Tuning a minibinder against chitosanase

The target is a chitosanase from Actinomycetes.

Target sequence: MSQGKKDGVGALGQFIYFDALVMHGPGSDHASFGGIRATARKHASPPSEGGDETEWLNAVLDARVKVVREEAAHDDTSRVDTEQRTFLKARNLDLRTPLVWRTYGDRYEIS

Starting binder sequence: MSETEKHLEELKELFGDMYESAKKTGVNPPNVIELLEKSMEARSEKYPDSYISLDEIKKIFRLFER

Structure prediction before any mutation:
Amino acid sequence: MSQGKKDGVGALGQFIYFDALVMHGPGSDHASFGGIRATARKHASPPSEGGDETEWLNAVLDARVKVVREEAAHDDTSRVDTEQRTFLKARNLDLRTPLVWRTYGDRYEIS
Amino acid sequence: MSETEKHLEELKELFGDMYESAKKTGVNPPNVIELLEKSMEARSEKYPDSYISLDEIKKIFRLFER
């Protein structure tokens, strides 16, 4: 059972976790996916523990942005800011099409 | 199992659950693959020396295609 299932997040949350695991790696270090998740837990609870999914995923993304800015000077946060947050602001927790987003300044869509 | 292999196994598990969640909610699972492909292709263009390559990630996606 993946961490996404354990936390009770849907498709968007699982996508956010997948991307964070790819970009930040496994483990419990402050800058890892586990560290990001631990920081998010200071501000919200996952759905499996009664938390609101949107609030939880915003906390995860906030924690990730903080790590990106601390770890690499001037690193690009658009994977959060214009990609993942776009879906979350639309409350598109299931990743239903159409999907329109930006990453590193480029526009993408799936109809 | 190496650390890289453990990392890839965690990614496989996450992707598998994401694929199944899309099916349960009526979302076409190939659209989930397309989203991840576009997102990871953008990553590979921005960071061409990433230690988990686009090819390794695409191998994960192929496990759930026919």
């Amino acid at each position: 059972m993946s961490q996404g299932k354990k936390d009770g997040v849907g498709a968007l949350g699982q996508f956010i976790y997948f991307d964070a695991l790819v970009m930040h790696g496994p483990g419990s270090d402050h800058a890892s996916f586990g560290g990001i998740r631990a920081t998010a837990r200071k501000h919200a609870s996952p759905p499996s523990e009664g938390g609101d999914e949107t609030e939880w995923l915003n906390a995860v993304l906030d924690a990730r942005v903080k790590v990106v800015r601390e770890e690499a000077a001037h690193d690009d946060t658009s994977r959060v800011d214009t990609e993942q947050r776009t879906f979350l602001k639309a409350r598109n927790l299931d990743l239903r099409t159409p999907l329109v987003w930006r990453t590193y300044g480029d526009r993408y869509e799936i109809s | 199992m190496s650390e890289t292999e453990k990392h890839l196994e965690e990614l496989k598990e996450l992707f598998g659950d994401m694929y199944e969640s899309a099916k349960k909610t009526g979302v076409n699972p190939p659209n989930v693959i397309e989203l991840l492909e576009k997102s990871m292709e953008a990553r590979s263009e921005k960071y061409p020396d990433s230690y988990i390559s686009l090819d390794e990630i695409k191998k994960i996606f192929r496990l759930f295609e026919r």

All structures here are predicted, and every binding outcome is computed from them rather than measured.

1. The binder bearing L35F+S39E is predicted to engage the target far less tightly than the baseline, which is the starting design. In binder helix 2, Phe35 keeps the leucine's hydrophobic partners and also reaches target Leu99 and Ile110. Binder Ser39 was hydrogen-bonded to target Arg79 and Glu83. Glutamate forms a salt bridge with the arginine but puts a negative charge beside Glu83, a plausible cost.

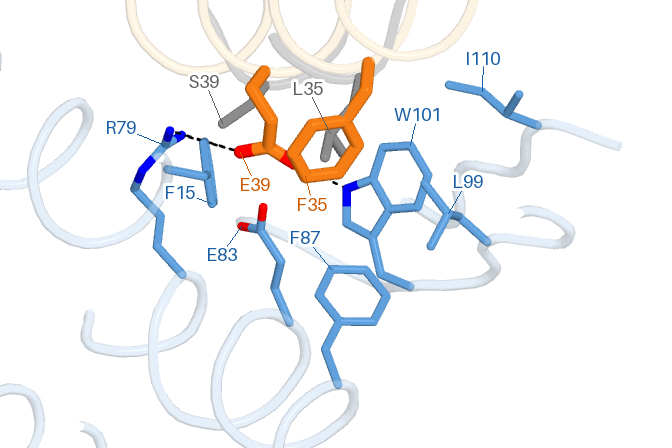
L35F+S39E near target Phe15, Arg79, Glu83 and Trp101, with old side chains gray, new ones orange and target residues blue. The close-ups each come from a single predicted structure, whose polar contacts are dashed; the description keeps to bonds found in a majority of the models.

2. The H7F+L14R+N31H+M40Y mutant is predicted to bind much more weakly than the baseline. In binder helix 1, Phe7 cannot make the histidine's hydrogen bond to the backbone of target Leu21, and Arg14 gives up contact with target Phe18. Binder His31 keeps the old partners, while Tyr40 gains a hydrogen bond to target Asp19. The helix 1 losses may outweigh that gain, though simultaneous mutations cannot be judged separately.

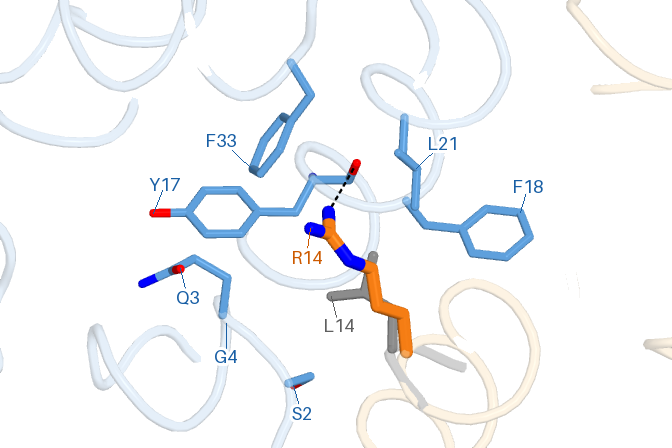
L14R beside target Tyr17, Phe18, Leu21 and Phe33.

3. With L14I+V27L+A42M+I57S in place, predicted binding falls sharply. Binder Ile14 no longer reaches target Tyr17 or Leu21, loop residue Leu27 trades target Asp94 and Arg96 for Leu95, and Met42 finds no new partners. In binder helix 3, Ile57 covered target Phe18 and Val22, whereas serine only grazes the valine. Thinner cover over this hydrophobic patch is a likely contributor.

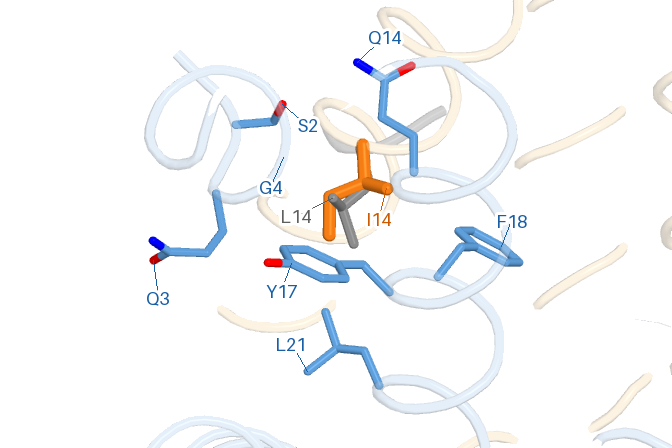
L14I beside target Ser2, Tyr17, Phe18 and Leu21.

4. Following L35F+R43L+Y47M, the modelled complex shows severely impaired binding. Binder Phe35 again reaches target Leu99, and Leu43 keeps target Met23 while exchanging Val22 for Arg79. The clearest loss is in the loop after helix 2. There binder Tyr47 lay against target Met23 and Tyr104 and hydrogen-bonded to Asp75, but methionine, with no ring or hydroxyl, retains only Met23.

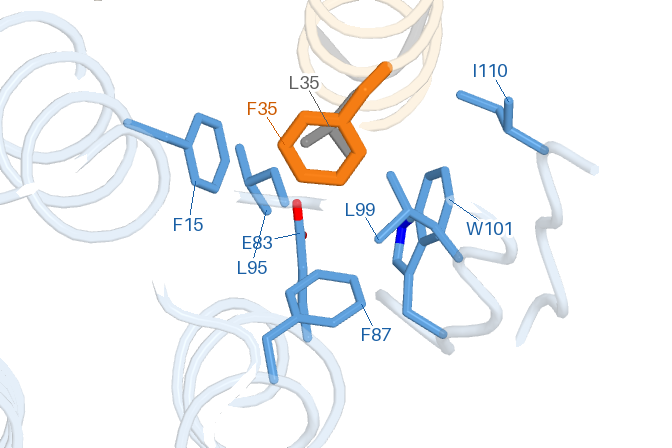
L35F among target Phe15, Phe87, Leu95, Leu99 and Trp101.

5. For this binder, E13T+M18N+Y47G is predicted to hinder binding greatly. Binder Thr13 loses the glutamate's hydrogen bond to the backbone of target Met1. Binder Asn18 is shorter and more polar than methionine and no longer touches target Phe15, while Gly47 leaves the tyrosine's place almost empty. Each mutation removes something, so the cost may be shared.

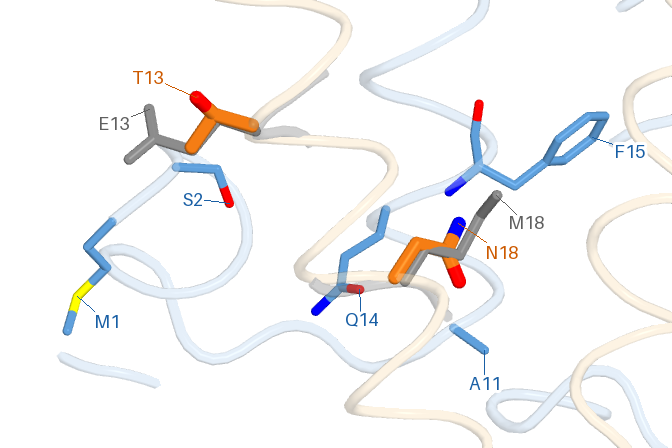
M18N and E13T near target Met1, Ser2, Gln14 and Phe15.

6. The L14T+F15M+E34K mutant is computed to be roughly affinity-neutral, so the starting design remains the baseline. Binder Thr14 keeps only target Phe18 of the leucine's partners. Binder Met15 still meets that same ring, and Lys34 rests on target Ile110 as glutamate did. The leucine's wider reach seems dispensable, unless the other mutations compensate.

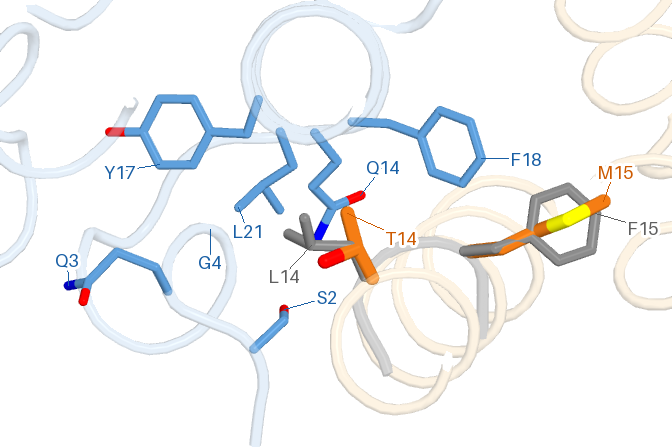
L14T and F15M near target Tyr17, Phe18 and Leu21.

7. The binder bearing H7Q+S21T is predicted to engage the target more tightly than the baseline. Binder His7 hydrogen-bonded to the backbone of target Leu21, and the flexible glutamine amide bonds to both Leu21 and Val22. Binder Thr21 preserves the serine's hydrogen bond to target Gln14 and, with its extra methyl group, also nestles against Ala11 and Gln14. Either refinement could account for the gain, and both enter the new baseline.

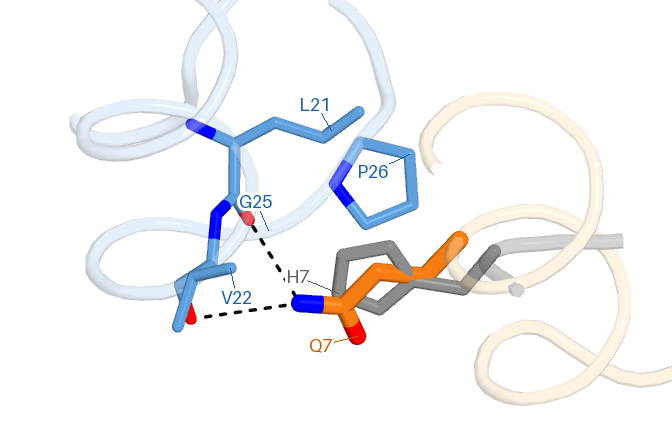
H7Q beside target Leu21, Val22, Gly25 and Pro26.

8. The Q7N+L11K+E20T mutant is predicted to bind far less tightly than the baseline. Binder Asn7, a methylene shorter than glutamine, loses the backbone hydrogen bonds. Binder Leu11 sat among target Phe18, Leu21 and Val22, a poor setting for a charge, and lysine makes no lasting contact there. Position 20 is off the interface before and after, so the damage probably comes from this end of helix 1 letting go.

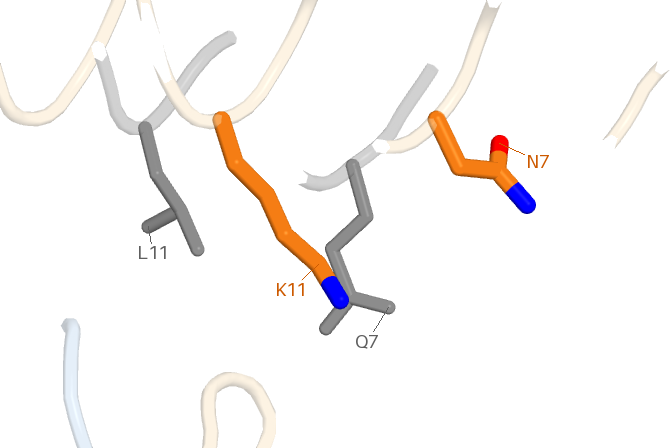
Q7N and L11K, with the old binder laid onto the new pose and no target residue close enough to be drawn.

9. With L11A+K38E+K46L in place, computed binding drops steeply. Binder Ala11 reaches only target Phe18, leaving Leu21 and Val22. In helix 2, binder Lys38 stretched across target Trp101, Tyr108 and Ile110, but the shorter glutamate keeps just Tyr108. Binder Leu46 cannot form the lysine's salt bridge with target Asp76. Lost packing and lost charge pairing may both matter.

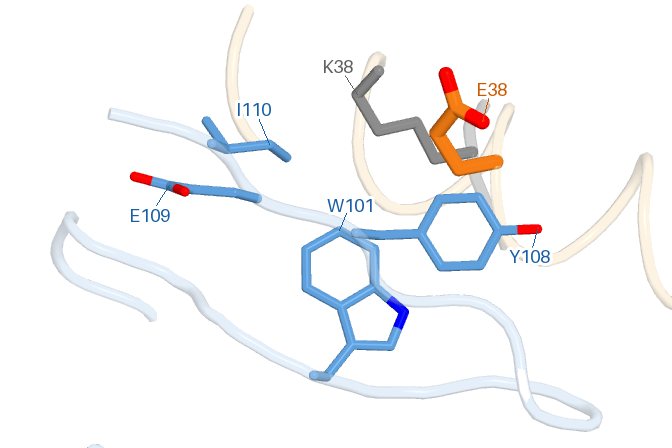
K38E near target Trp101, Tyr108 and Ile110.

10. Following E13I+E34G+K38P, the complex shows impaired binding in the prediction. Binder Ile13 still meets target Met1 and Ser2, but Gly34 and Pro38 largely give up target Ile110. Glycine and proline also tend to destabilize helices, so helix 2 may present its binding face less well.

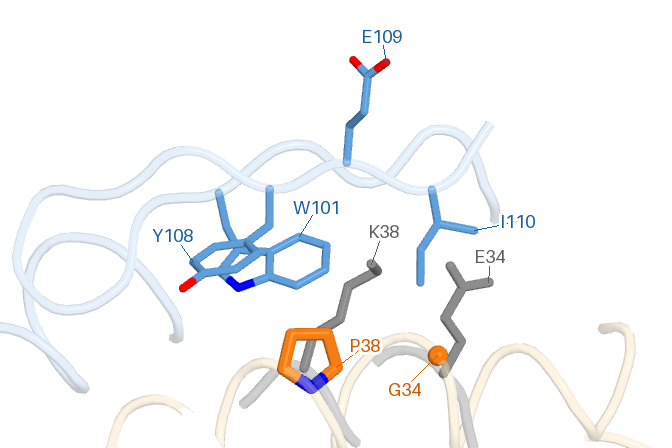
K38P and E34G near target Trp101, Tyr108 and Ile110.

11. For this binder, T21H+T25D+I57Y is expected to hinder binding badly. Binder His21 loses the threonine's hydrogen bond to target Gln14. At the end of helix 1, binder Asp25 lacks the old backbone hydrogen bond to target Arg96 and brings a like charge near Asp94. Binder Tyr57 keeps target Val22 but not Phe18. The disrupted polar contacts offer the readiest explanation.

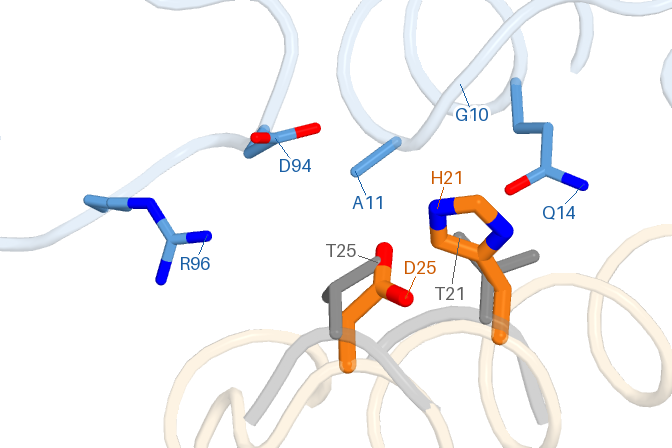
T21H and T25D near target Ala11, Gln14, Asp94 and Arg96.

12. The L35F+L36M mutant is predicted to leave affinity about where it is, and the baseline stands. Binder Phe35 extends to target Leu99 and Ile110, while Met36 lies against target Phe15 and Phe18 just as leucine did. The pocket appears to accept an aromatic ring, which shifts suspicion in mutants 1 and 4 toward the accompanying mutations.

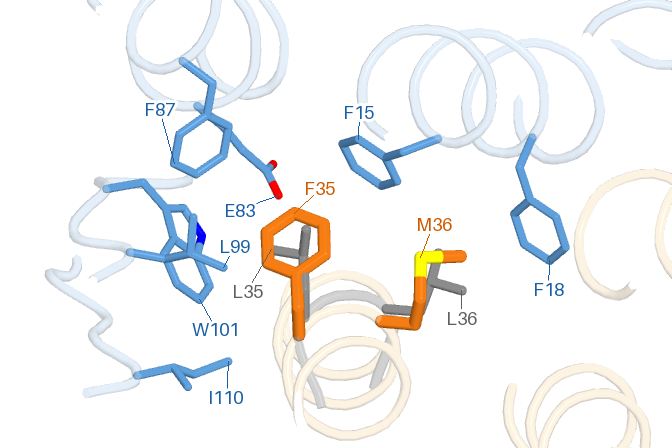
L35F and L36M among target Phe15, Phe18, Phe87, Leu99 and Trp101.

13. The binder bearing D17L+M18G is predicted to hold the target far more loosely than the baseline does. Binder Asp17 hydrogen-bonded to the side chain and backbone of target Ser2, which leucine cannot do. Binder Gly18 retains none of the methionine's packing against target Gln14, Phe15 and Phe18. Together with mutant 5, this suggests that position 18 needs hydrophobic bulk.

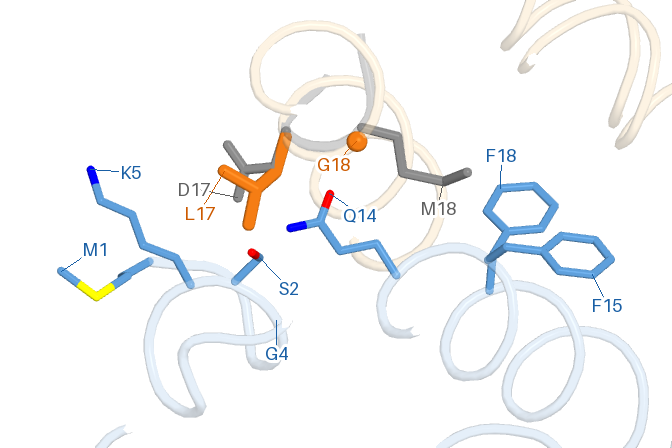
D17L and M18G near target Ser2, Lys5, Gln14, Phe15 and Phe18.

14. The Q7H+L14T+Y47Q mutant is modelled as binding less tightly than the baseline. Restoring binder His7 forfeits the hydrogen bond to target Val22, and Thr14 again touches only target Phe18. Binder Gln47 leaves target Met23 and merely brushes Tyr104, while the neighbouring salt bridge from binder Lys46 to target Asp76 disappears. Since L14T was tolerated in mutant 6, positions 7 and 47 are the likelier causes.

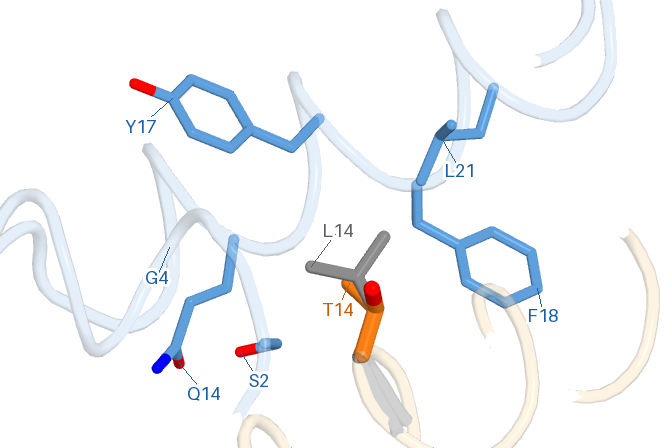
L14T beside target Ser2, Tyr17, Phe18 and Leu21.

15. With F15I+E34A+L36K+S39R in place, predicted binding falls a long way. Binder Ile15 and Ala34 keep their partners, but Lys36 sets a charge against target Phe15 and Phe18. Binder Arg39 forms salt bridges with target Asp19 and Glu83, yet loses the serine's hydrogen bonds and approaches target Arg64 and Arg79. This site carries both charges, so a charged residue of either sign probably meets some repulsion.

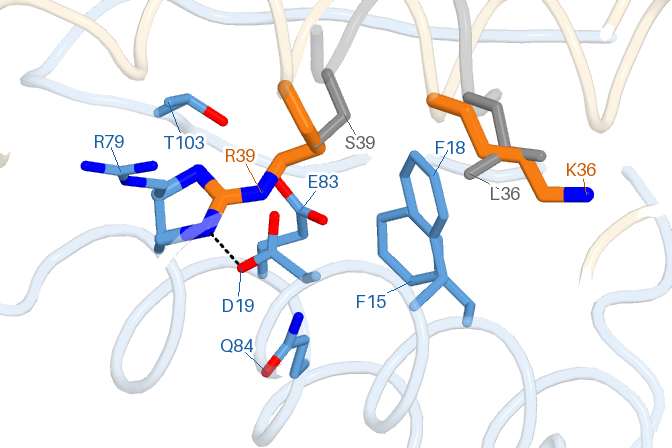
S39R and L36K near target Phe15, Phe18, Asp19, Arg79 and Glu83.

16. Following S39M+R43N, the modelled complex shows greatly impaired binding. Binder Met39 reaches target Trp101 but loses the hydrogen bonds to Arg79 and Glu83. Binder Asn43 bonds to target Glu83 while abandoning Val22 and Met23. Methionine is uncharged, so repulsion cannot be the whole story at position 39, where the small size and hydroxyl of serine may both count.

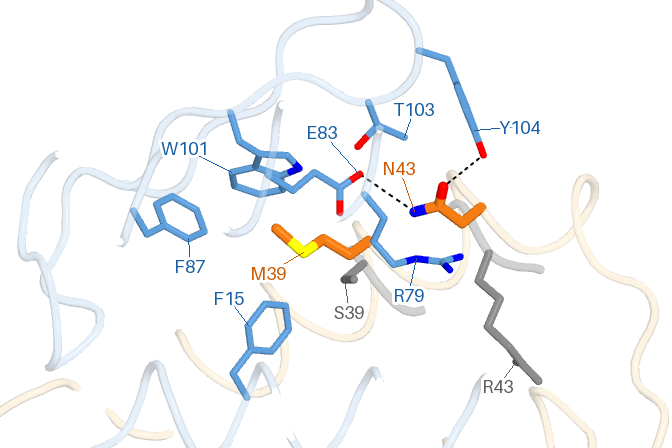
S39M and R43N near target Phe15, Arg79, Glu83 and Trp101.

17. For this binder, Q7M+E34R+S39E+R43Q is predicted to hinder binding heavily. Binder Met7 fits against target Leu21, Val22 and Pro26 without the glutamine's hydrogen bonds. Binder Arg34 stays on target Ile110, and Gln43 keeps Met23 but loses Val22. Binder Glu39 gains hydrogen bonds to target Trp101 and Thr103 but again sits beside Glu83. New bonds apparently do not repay the loss of well-fitted ones.

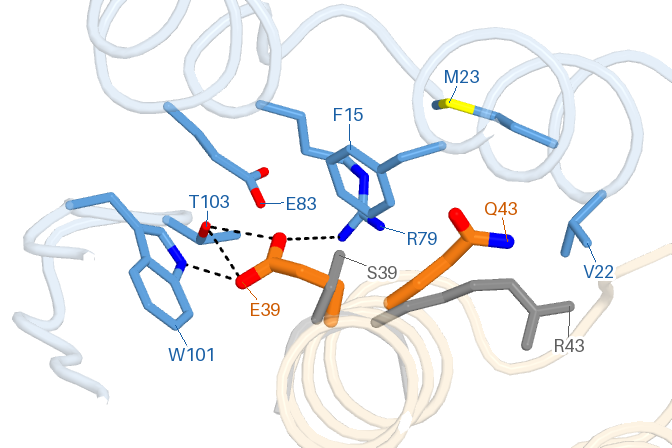
S39E and R43Q near target Met23, Arg79, Glu83, Trp101 and Thr103.

18. The M18L+L35F+R43L+I57V mutant is computed to enhance affinity, and all four mutations join the baseline. Binder Leu18 keeps target Gln14 and Phe15, trades Phe18 for Ala11, and adds a backbone hydrogen bond to Gln14. Binder Phe35 reaches target Leu99, and the smaller Val57 keeps target Phe18. Binder Leu43 lies against target Met23 and Arg79, removing a positive charge from that arginine's neighbourhood. No mutation is isolated, but L35F+R43L also appeared in mutant 4, which points to Y47M as the likely problem there.

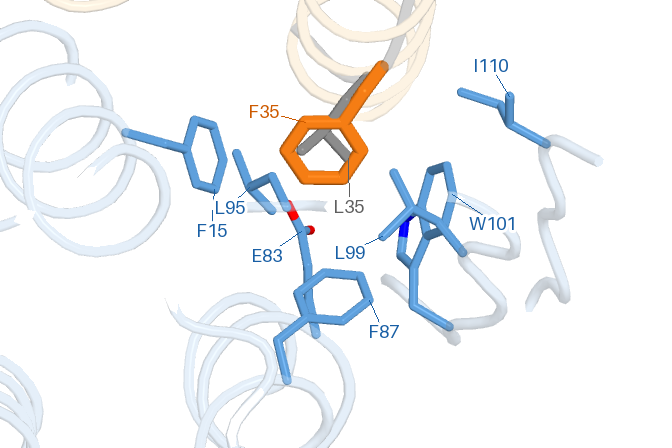
L35F among target Phe15, Phe87, Leu95, Leu99 and Trp101.

19. The binder bearing E10D+L14T+E34K is predicted to engage the target more tightly than the baseline, and these mutations are kept. Binder Asp10 settles against target Leu21, which glutamate only skimmed. Binder Thr14 retains just target Phe18, and Lys34 remains on target Ile110. L14T and E34K were part of the neutral mutant 6, so E10D or the changed background may matter, but the contacts do not clearly explain the gain.

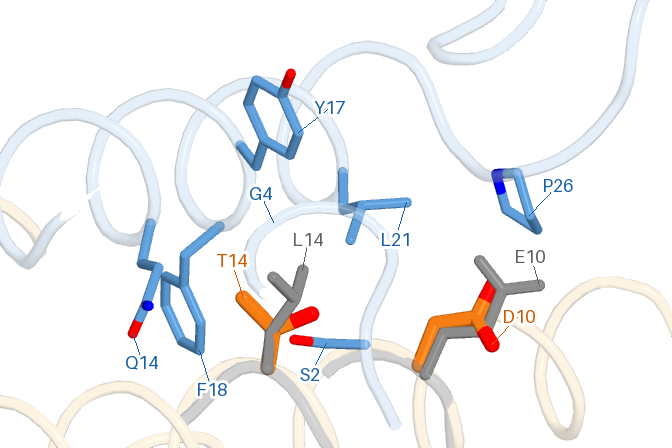
L14T and E10D near target Tyr17, Phe18, Leu21 and Pro26.

Mutant 19 is the best design overall, with a confidently modelled interface and predicted binding far stronger than at the start. It carries H7Q+E10D+L14T+M18L+S21T+E34K+L35F+R43L+I57V.

Final binder sequence: MSETEKQLEDLKETFGDLYETAKKTGVNPPNVIKFLEKSMEALSEKYPDSYISLDEVKKIFRLFER

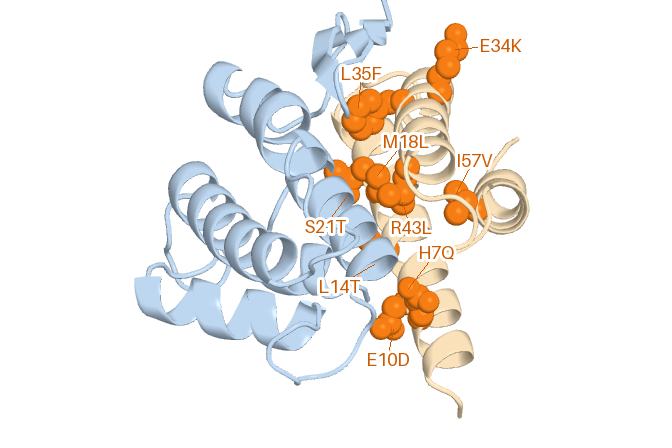
The whole final complex, with the target pale blue, the binder pale orange and side chains that differ from the start as orange spheres.

Because mutations always came in groups, what this target wants has to be inferred. The predictions favor hydrophobic cover over target Phe15, Phe18, Leu21 and Val22, supplied by binder Leu11, Phe15, Leu18, Leu36 and Met40. The neighbouring pocket, lined by target Phe87, Leu95, Leu99 and Trp101, takes leucine or phenylalanine from binder position 35. Leucine at 43 and valine at 57 are compatible with improved predicted binding, and position 14 can be as small as threonine.

Around this core, the predictions favor precisely fitted polar side chains. These are binder Gln7 for the backbone of target Leu21 and Val22, Asp17 for target Ser2, Thr21 for target Gln14, and Ser39 between target Arg79 and Glu83. They also favor keeping binder Lys38 along target Trp101 and Ile110, Lys46 paired with target Asp76, and the ring of Tyr47 against target Tyr104.

The predictions argue against charges at binder positions 11 and 36, small side chains at 11 and 18, an acid at 25 beside target Asp94, and glycine or proline in the contacting helices. They most consistently disfavor replacing binder Ser39 or Tyr47: every mutant that does so has weaker predicted binding, even when the new side chain gains contacts.